Nanobody variants against a bacterial YwbE family protein

Target, the YwbE family protein: MDGRKRSDIKPGARVQVVQKQDQRSGKLTEGVVERILTNSATHPHGIKVRLVGGVVGRVKAIIS

Starting nanobody (VHH): EVQLVESGGGLVQPGGSLRLSCAASGFSFSSKTVIHWVRRAPGKGEELVAKIMMYDGFTYYADSVKGRFTISADISKNTAYLQMNSLRVEDTAVYYCARANMPITVTGGRSQYDHWGQGTLVTVSS

Here is the predicted structure of the unmutated complex.
Amino acid sequence: MDGRKRSDIKPGARVQVVQKQDQRSGKLTEGVVERILTNSATHPHGIKVRLVGGVVGRVKAIIS
Amino acid sequence: EVQLVESGGGLVQPGGSLRLSCAASGFSFSSKTVIHWVRRAPGKGEELVAKIMMYDGFTYYADSVKGRFTISADISKNTAYLQMNSLRVEDTAVYYCARANMPITVTGGRSQYDHWGQGTLVTVSS
């Protein structure tokens, strides 16, 4: 799943996110979703989440 | 000072079993610790085999080993394990234990580890 639908993501999910500073490098950050930050049902660049440990990014892949 | 030491490799026939150990020293497993088993076959690149996230015990397995291999950890012994059953010739590789702390950087589809062991050789041959 590509992480553009809020309903596909739940707290506790394992995801790979892109942080704002990494958008051009292809660098991703893998972690556990602590909180979903996007309120809309969808977002064209991915749903914004906070990971356990404080990292914020937009979901690019849902691992589980 | 931080060390990961793999053991338990050896020569085994197809269909056999081995149990690998990864003993950690210089740090204690914590909720941020993720232990990976990674293998390299001769002339081939690195393949993530399995990982265990200490945060909640979540495990991941490569499709090539799912159902045959089991990763586990004993926090009190500061040690992770890889139980390998139903071994095949294509499982022949050097197996490394590698650490990363959550959240984990992934570049080009590859996780970035901060420490590696020296590896233990597993040879599966009839």

The site lay mainly on the target's strands, around Arg14, Leu28 to Val32, Val52, Val55 and Ser64, with Lys27 in an adjoining loop. From the nanobody's CDR2, Lys51 and Asp56 formed salt bridges with target Glu30 and Arg14, respectively. From CDR3, Ile104 and Val106 made backbone-to-backbone hydrogen bonds with target Glu30 and Leu28. Numbering is sequential along each chain and follows no antibody scheme.

All structures and binding effects were computed rather than measured, and they may be mistaken. Each mutant was made from and compared with the template, meaning the best nanobody so far.

1. F58Q and T107Y were introduced together. Phe58 lay against target Arg14 and Ser64, while Thr107 grazed target Lys27. The pair was computed to be unfavorable, and no reliable binding pose emerged. Losing the aromatic surface against the arginine was a plausible cause, but the two mutations were not separated.

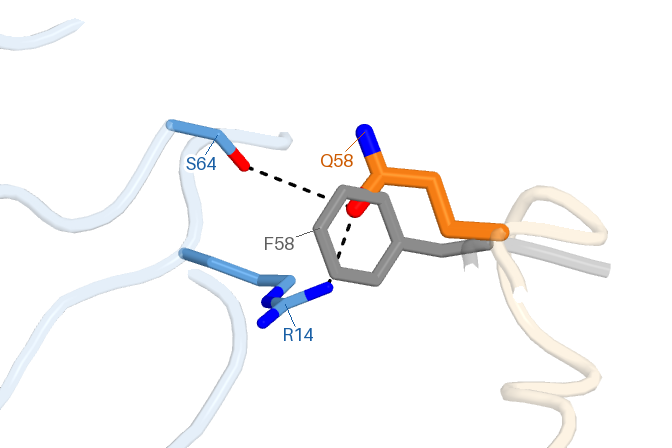
F58Q beside target Arg14 and Ser64, with the old side chain in gray, the new one in orange and target residues in blue. Here and below, any dashes link polar atoms that lie close in one sampled model; a bond that most other predictions lack is treated as absent in the text.

2. Y55T replaced a CDR2 tyrosine that rested on target Val52. The calculation disfavored it. The mutant could not be placed with confidence; threonine was probably too short to cover that hydrophobic spot.

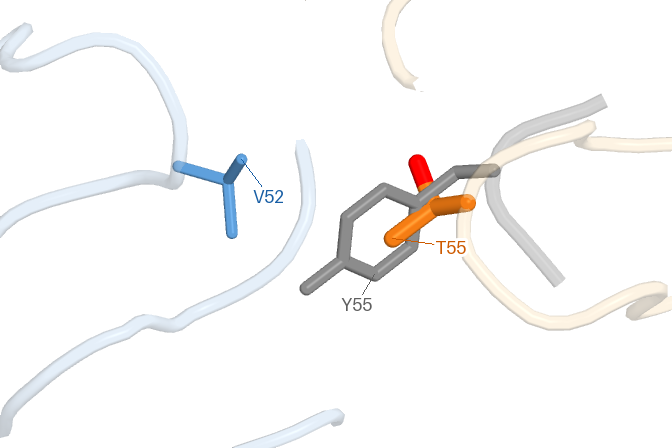
Y55T near target Val52.

3. T105D put a carboxylate in CDR3 where Thr105 contacted target Lys27. It was expected to reduce affinity. The pose was uncertain, giving no evidence of a salt bridge to the lysine. Threonine's beta branch may have helped hold this stretch extended for backbone pairing.

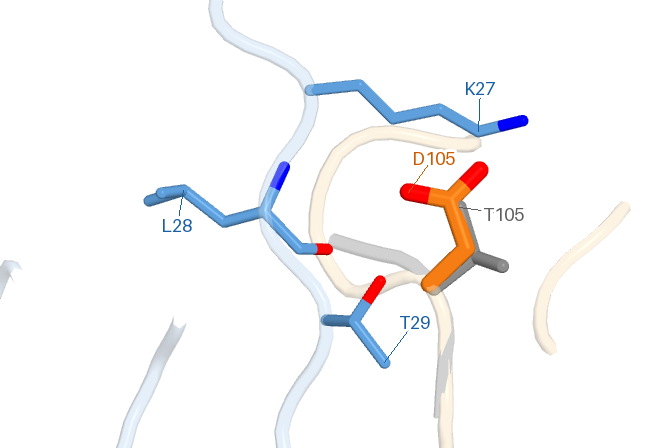
T105D with target Lys27, Leu28 and Thr29.

4. T105L exchanged the same threonine, next to target Lys27, for a larger, nonpolar residue. This mutation was computed to be unfavorable and left the binding mode unresolved. Since neither aspartate nor leucine served, threonine's compact shape or its hydroxyl probably mattered.

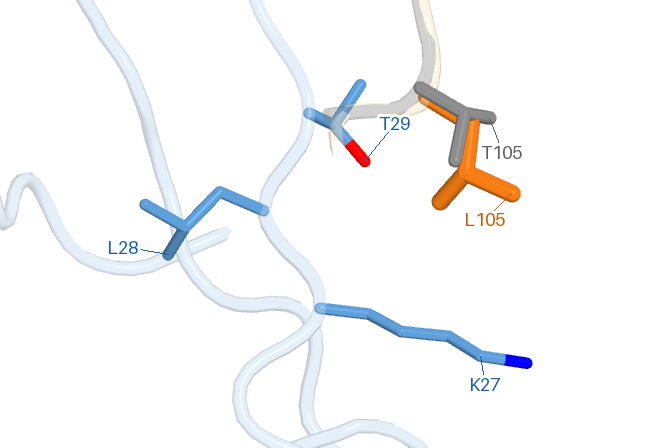
T105L with target Lys27, Leu28 and Thr29.

5. F58W enlarged the CDR2 ring that met target Arg14 and Ser64. The mutant was strongly favored by the calculation and became the template. Trp58 kept both contacts and also reached target Ile63. The broad indole likely covered the arginine and its surroundings more fully, and such rings generally interact well with cationic side chains.

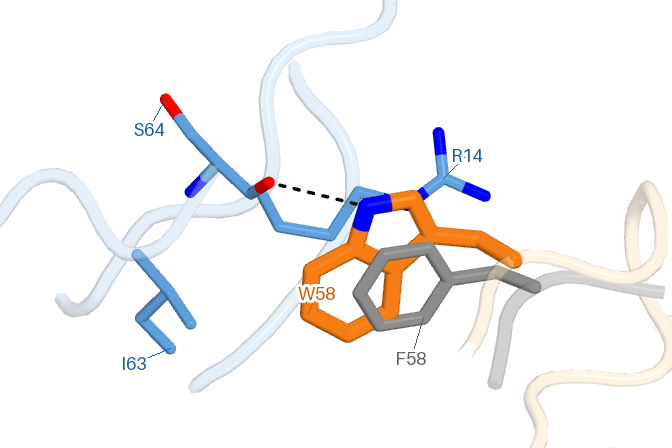
F58W among target Arg14, Ile63 and Ser64.

6. V106L lengthened a CDR3 residue that touched target Gln16 and Leu28 and hydrogen-bonded to the latter's backbone. Affinity was expected to fall. Leu106 preserved those interactions, but nanobody Pro103 lost contact with target Thr29. Moving the branch point away from the backbone may have shifted the loop.

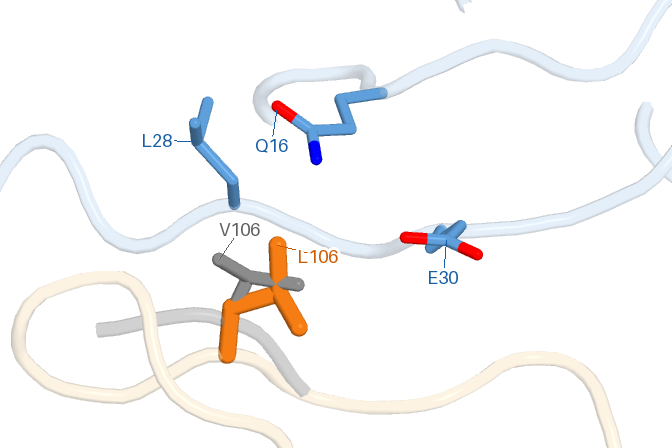
V106L near target Gln16, Leu28 and Glu30.

7. Y55F and S111G each removed a hydroxyl. In this template Tyr55 covered target Val32 and Val52, and Ser111 of CDR3 lightly brushed target Glu30. The combination was computed to be highly unfavorable. On the target, Phe55 retained only Val32 and Gly111 had no persistent partner, although nanobody Met53 gained contact with Glu30. Reduced valine coverage or a more flexible CDR3 could have been responsible.

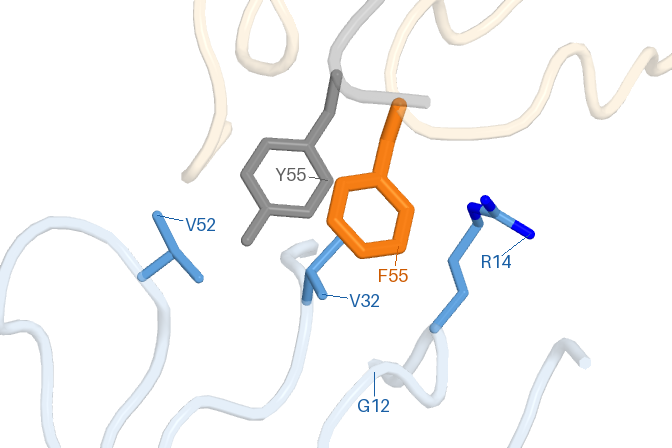
Y55F with target Gly12, Arg14, Val32 and Val52.

8. S111V altered the serine at the fringe of target Glu30. It was expected to enhance affinity and was carried forward alongside Trp58. Val111 made no lasting contact with the target, so the interface did not explain the gain. A beta-branched residue may have steadied CDR3.

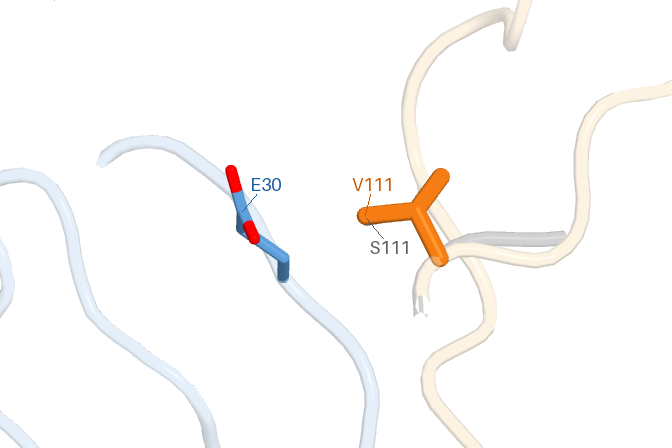
S111V and target Glu30.

9. M102F and V106I enlarged two CDR3 residues. Met102 sat against target Val32, and Val106 paired with the backbone of target Leu28. The calculation strongly disfavored this mutant. Phe102 spread over target Gly31, Val32 and Val52, while Ile106 kept the hydrogen bond and leaned on target Gln16 and Leu28. Elsewhere, nanobody Met53 traded target Arg14 for Glu30, and nanobody Pro103 lost target Val55. The added bulk seemed to displace neighboring contacts.

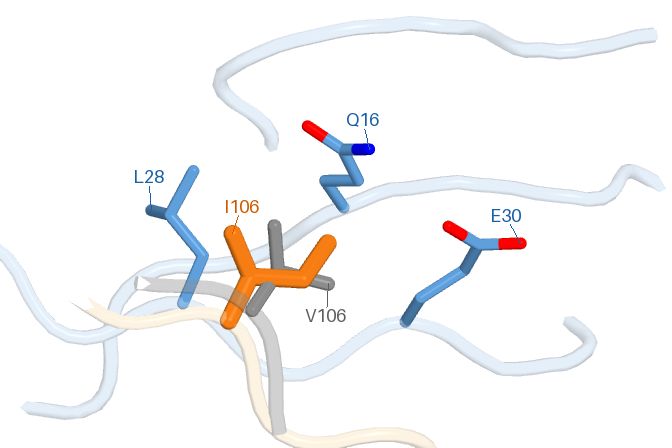
V106I, from the double mutant, with target Gln16, Leu28 and Glu30.

10. M102N substituted a short amide for the methionine on target Val32. A large reduction in affinity was expected, and no dependable pose was found. A polar group was probably a poor partner for the valine, which offered no side-chain hydrogen bonds to replace those with water.

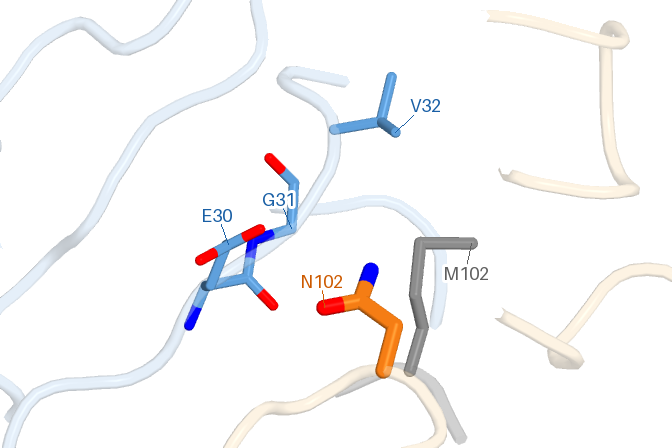
M102N, laid onto the template's pose, with target Glu30, Gly31 and Val32.

11. D56Y placed an aromatic ring where Asp56 formed its salt bridge with target Arg14. The change was computed to be very unfavorable. The complex could not be modelled confidently, suggesting that the charge pair helped anchor CDR2.

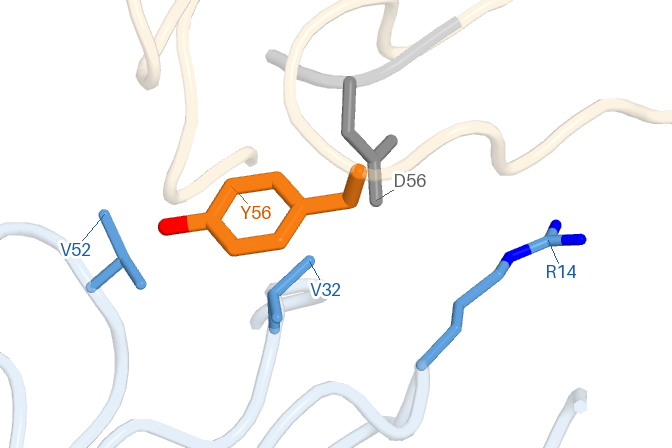
D56Y near target Arg14, Val32 and Val52.

12. W58Y swapped the indole lying on target Arg14, Ile63 and Ser64 for a phenol. It was heavily disfavored by the calculation. Tyr58 touched only the arginine, so the smaller ring apparently covered too little of this patch.

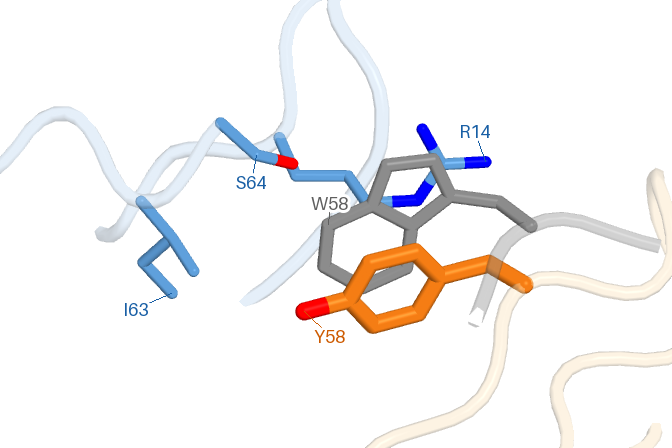
W58Y among target Arg14, Ile63 and Ser64.

13. V106I was made alone, at the valine hydrogen-bonded to the backbone of target Leu28. Predicted affinity was essentially unchanged, and the template kept valine. Ile106 held the bond and contacted target Gln16, Leu28 and Glu30 without evident benefit. Tolerance of isoleucine but not leucine suggested a preference for beta branching. It also pointed to M102F, alone or in combination, as the liability in mutant 9.

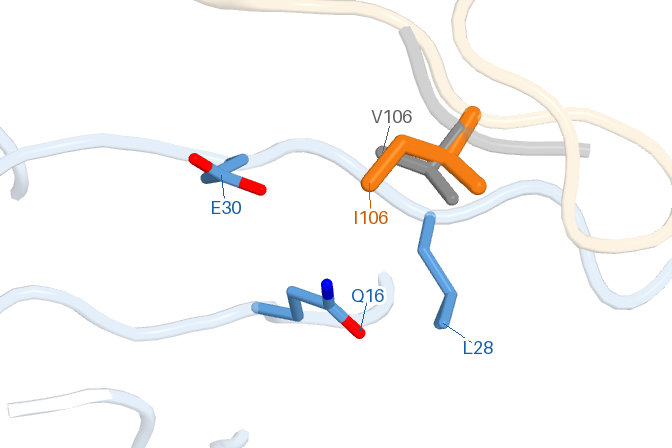
V106I with target Gln16, Leu28 and Glu30.

14. W58F returned phenylalanine to the position where tryptophan met target Arg14, Ile63 and Ser64. This was expected to reduce affinity sharply. Phe58 still touched the same residues, so the identity of its partners did not account for the loss. The extent of ring surface against them probably mattered more.

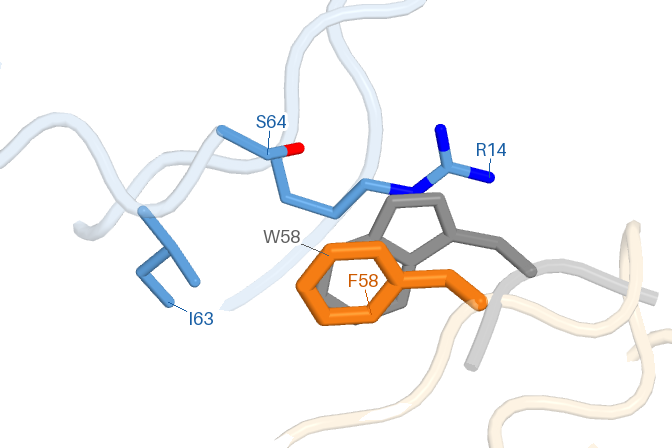
W58F beside target Arg14, Ile63 and Ser64.

15. M102L and T107Y changed the methionine on target Val32 and the threonine that skimmed target Lys27. The calculation favored the pair, and both entered the template. Leu102 only lightly touched target Glu30, Gly31 and Val32, whereas Tyr107 settled against the target loop at Gly26 and Lys27. That added surface may have helped, but neither mutation was tested alone. Tyr107's acceptance here hinted that F58Q had been the problem in mutant 1.

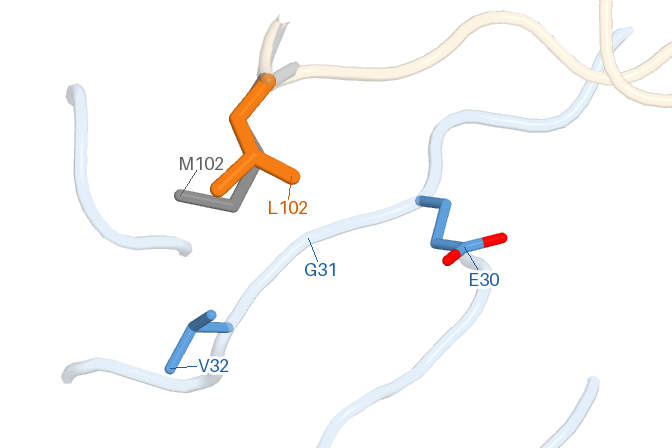
M102L with target Glu30, Gly31 and Val32.

16. D56L and Y107W replaced the aspartate paired with target Arg14 and the tyrosine against target Gly26 and Lys27. Together they were computed to be strongly unfavorable, with no trustworthy pose. Removal of the salt bridge was a likely cause, in line with D56Y, though Trp107 could also have contributed.

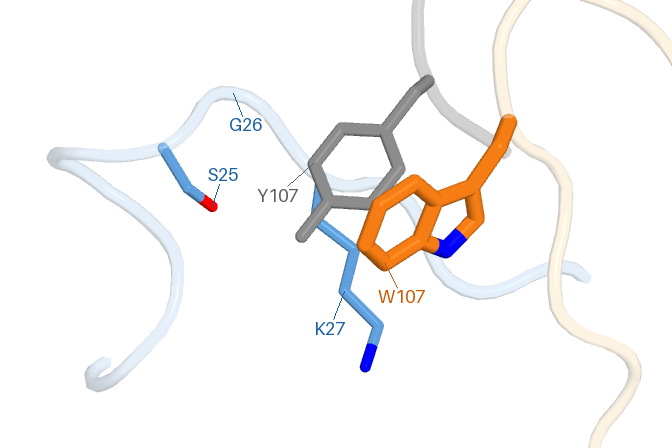
Y107W near target Ser25, Gly26 and Lys27.

17. K51T shortened and neutralized the CDR2 lysine that bridged to target Glu30. Affinity was expected to drop steeply. The nanobody's placement became uncertain, which suggested that this charge pair was another anchor.

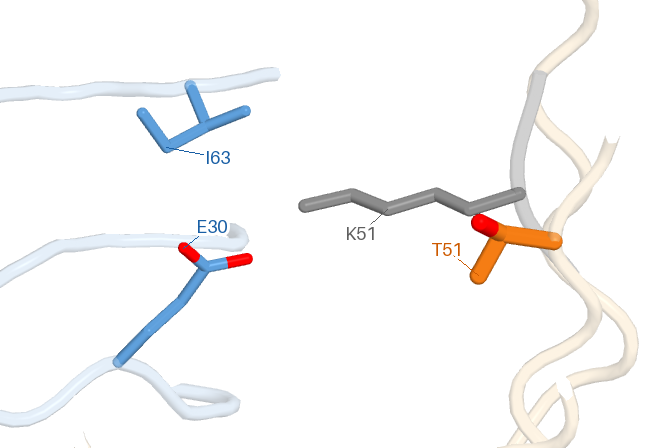
K51T with target Glu30 and Ile63.

18. M53Y and G108P were combined. Met53 in CDR2 lay along target Arg14, and Gly108 in CDR3 just reached target Gly26. The mutant was disfavored by the calculation. Tyr53 kept the arginine contact, added target Val32 and hydrogen-bonded to target Glu30, while Pro108 stayed marginal. These contacts did not explain the loss; crowding by the ring or backbone restriction by proline was possible.

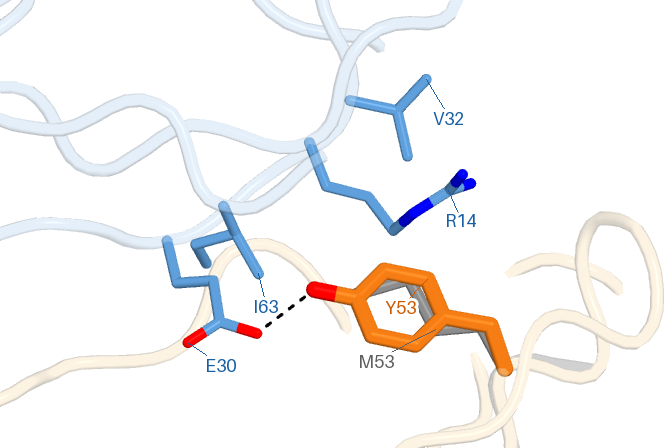
M53Y among target Arg14, Glu30, Val32 and Ile63.

19. L102I moved the branch point of the leucine that loosely bordered target Glu30, Gly31 and Val32. It was computed to be unfavorable. Ile102 made similarly faint contacts, now including target Val52, which offered little explanation. Beta branching may have fitted this part of CDR3 less well.

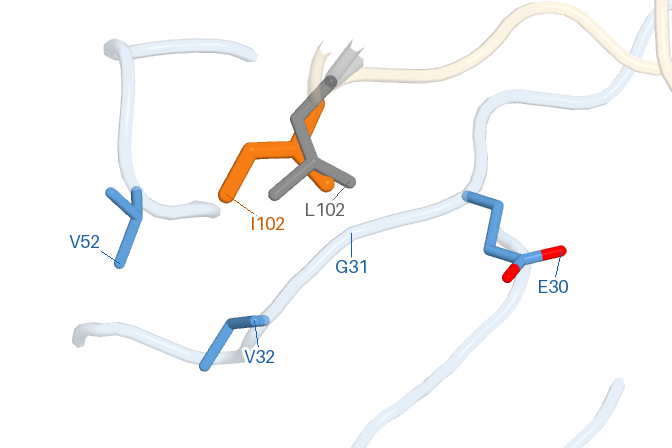
L102I with target Glu30, Gly31, Val32 and Val52.

The best design was mutant 15, carrying F58W, M102L, T107Y and S111V. It was computed to be far more favorable than the start, and its interface was predicted with confidence, including a hydrogen bond from Trp58 to target Ser64.

Final nanobody: EVQLVESGGGLVQPGGSLRLSCAASGFSFSSKTVIHWVRRAPGKGEELVAKIMMYDGWTYYADSVKGRFTISADISKNTAYLQMNSLRVEDTAVYYCARANLPITVYGGRVQYDHWGQGTLVTVSS

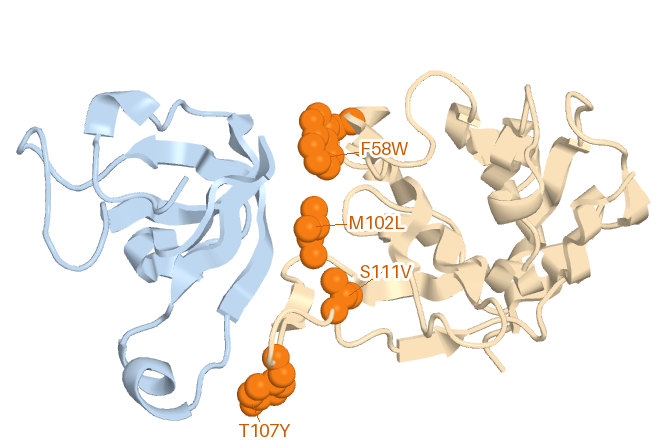
The final complex, with the target in pale blue, the nanobody in pale orange and side chains that differ from the start as orange spheres.

Against this target, the predictions favored a CDR2 with complementary charges and broad rings: Lys51 opposite target Glu30, Asp56 opposite target Arg14, Tyr55 over target Val32 and Val52, and Trp58 across target Arg14, Ile63 and Ser64. Mutants lacking either salt bridge, or with a smaller ring in place of Trp58, were strongly disfavored.

In CDR3, they favored backbone pairing of Ile104 and Val106 with the target strand, supported by Pro103 against target Thr29 and Val55, threonine at 105, and valine or isoleucine at 106. Valine was preferred at 111 despite having no steady target contact. Leu102 and Tyr107 were favored as a pair, with the tyrosine on the target's Gly26 and Lys27 loop. Nanobody position 102 appeared to suit leucine or methionine, and the calculations argued against asparagine, isoleucine and probably phenylalanine there. Bulk that merely added contacts was no assurance of better predicted affinity.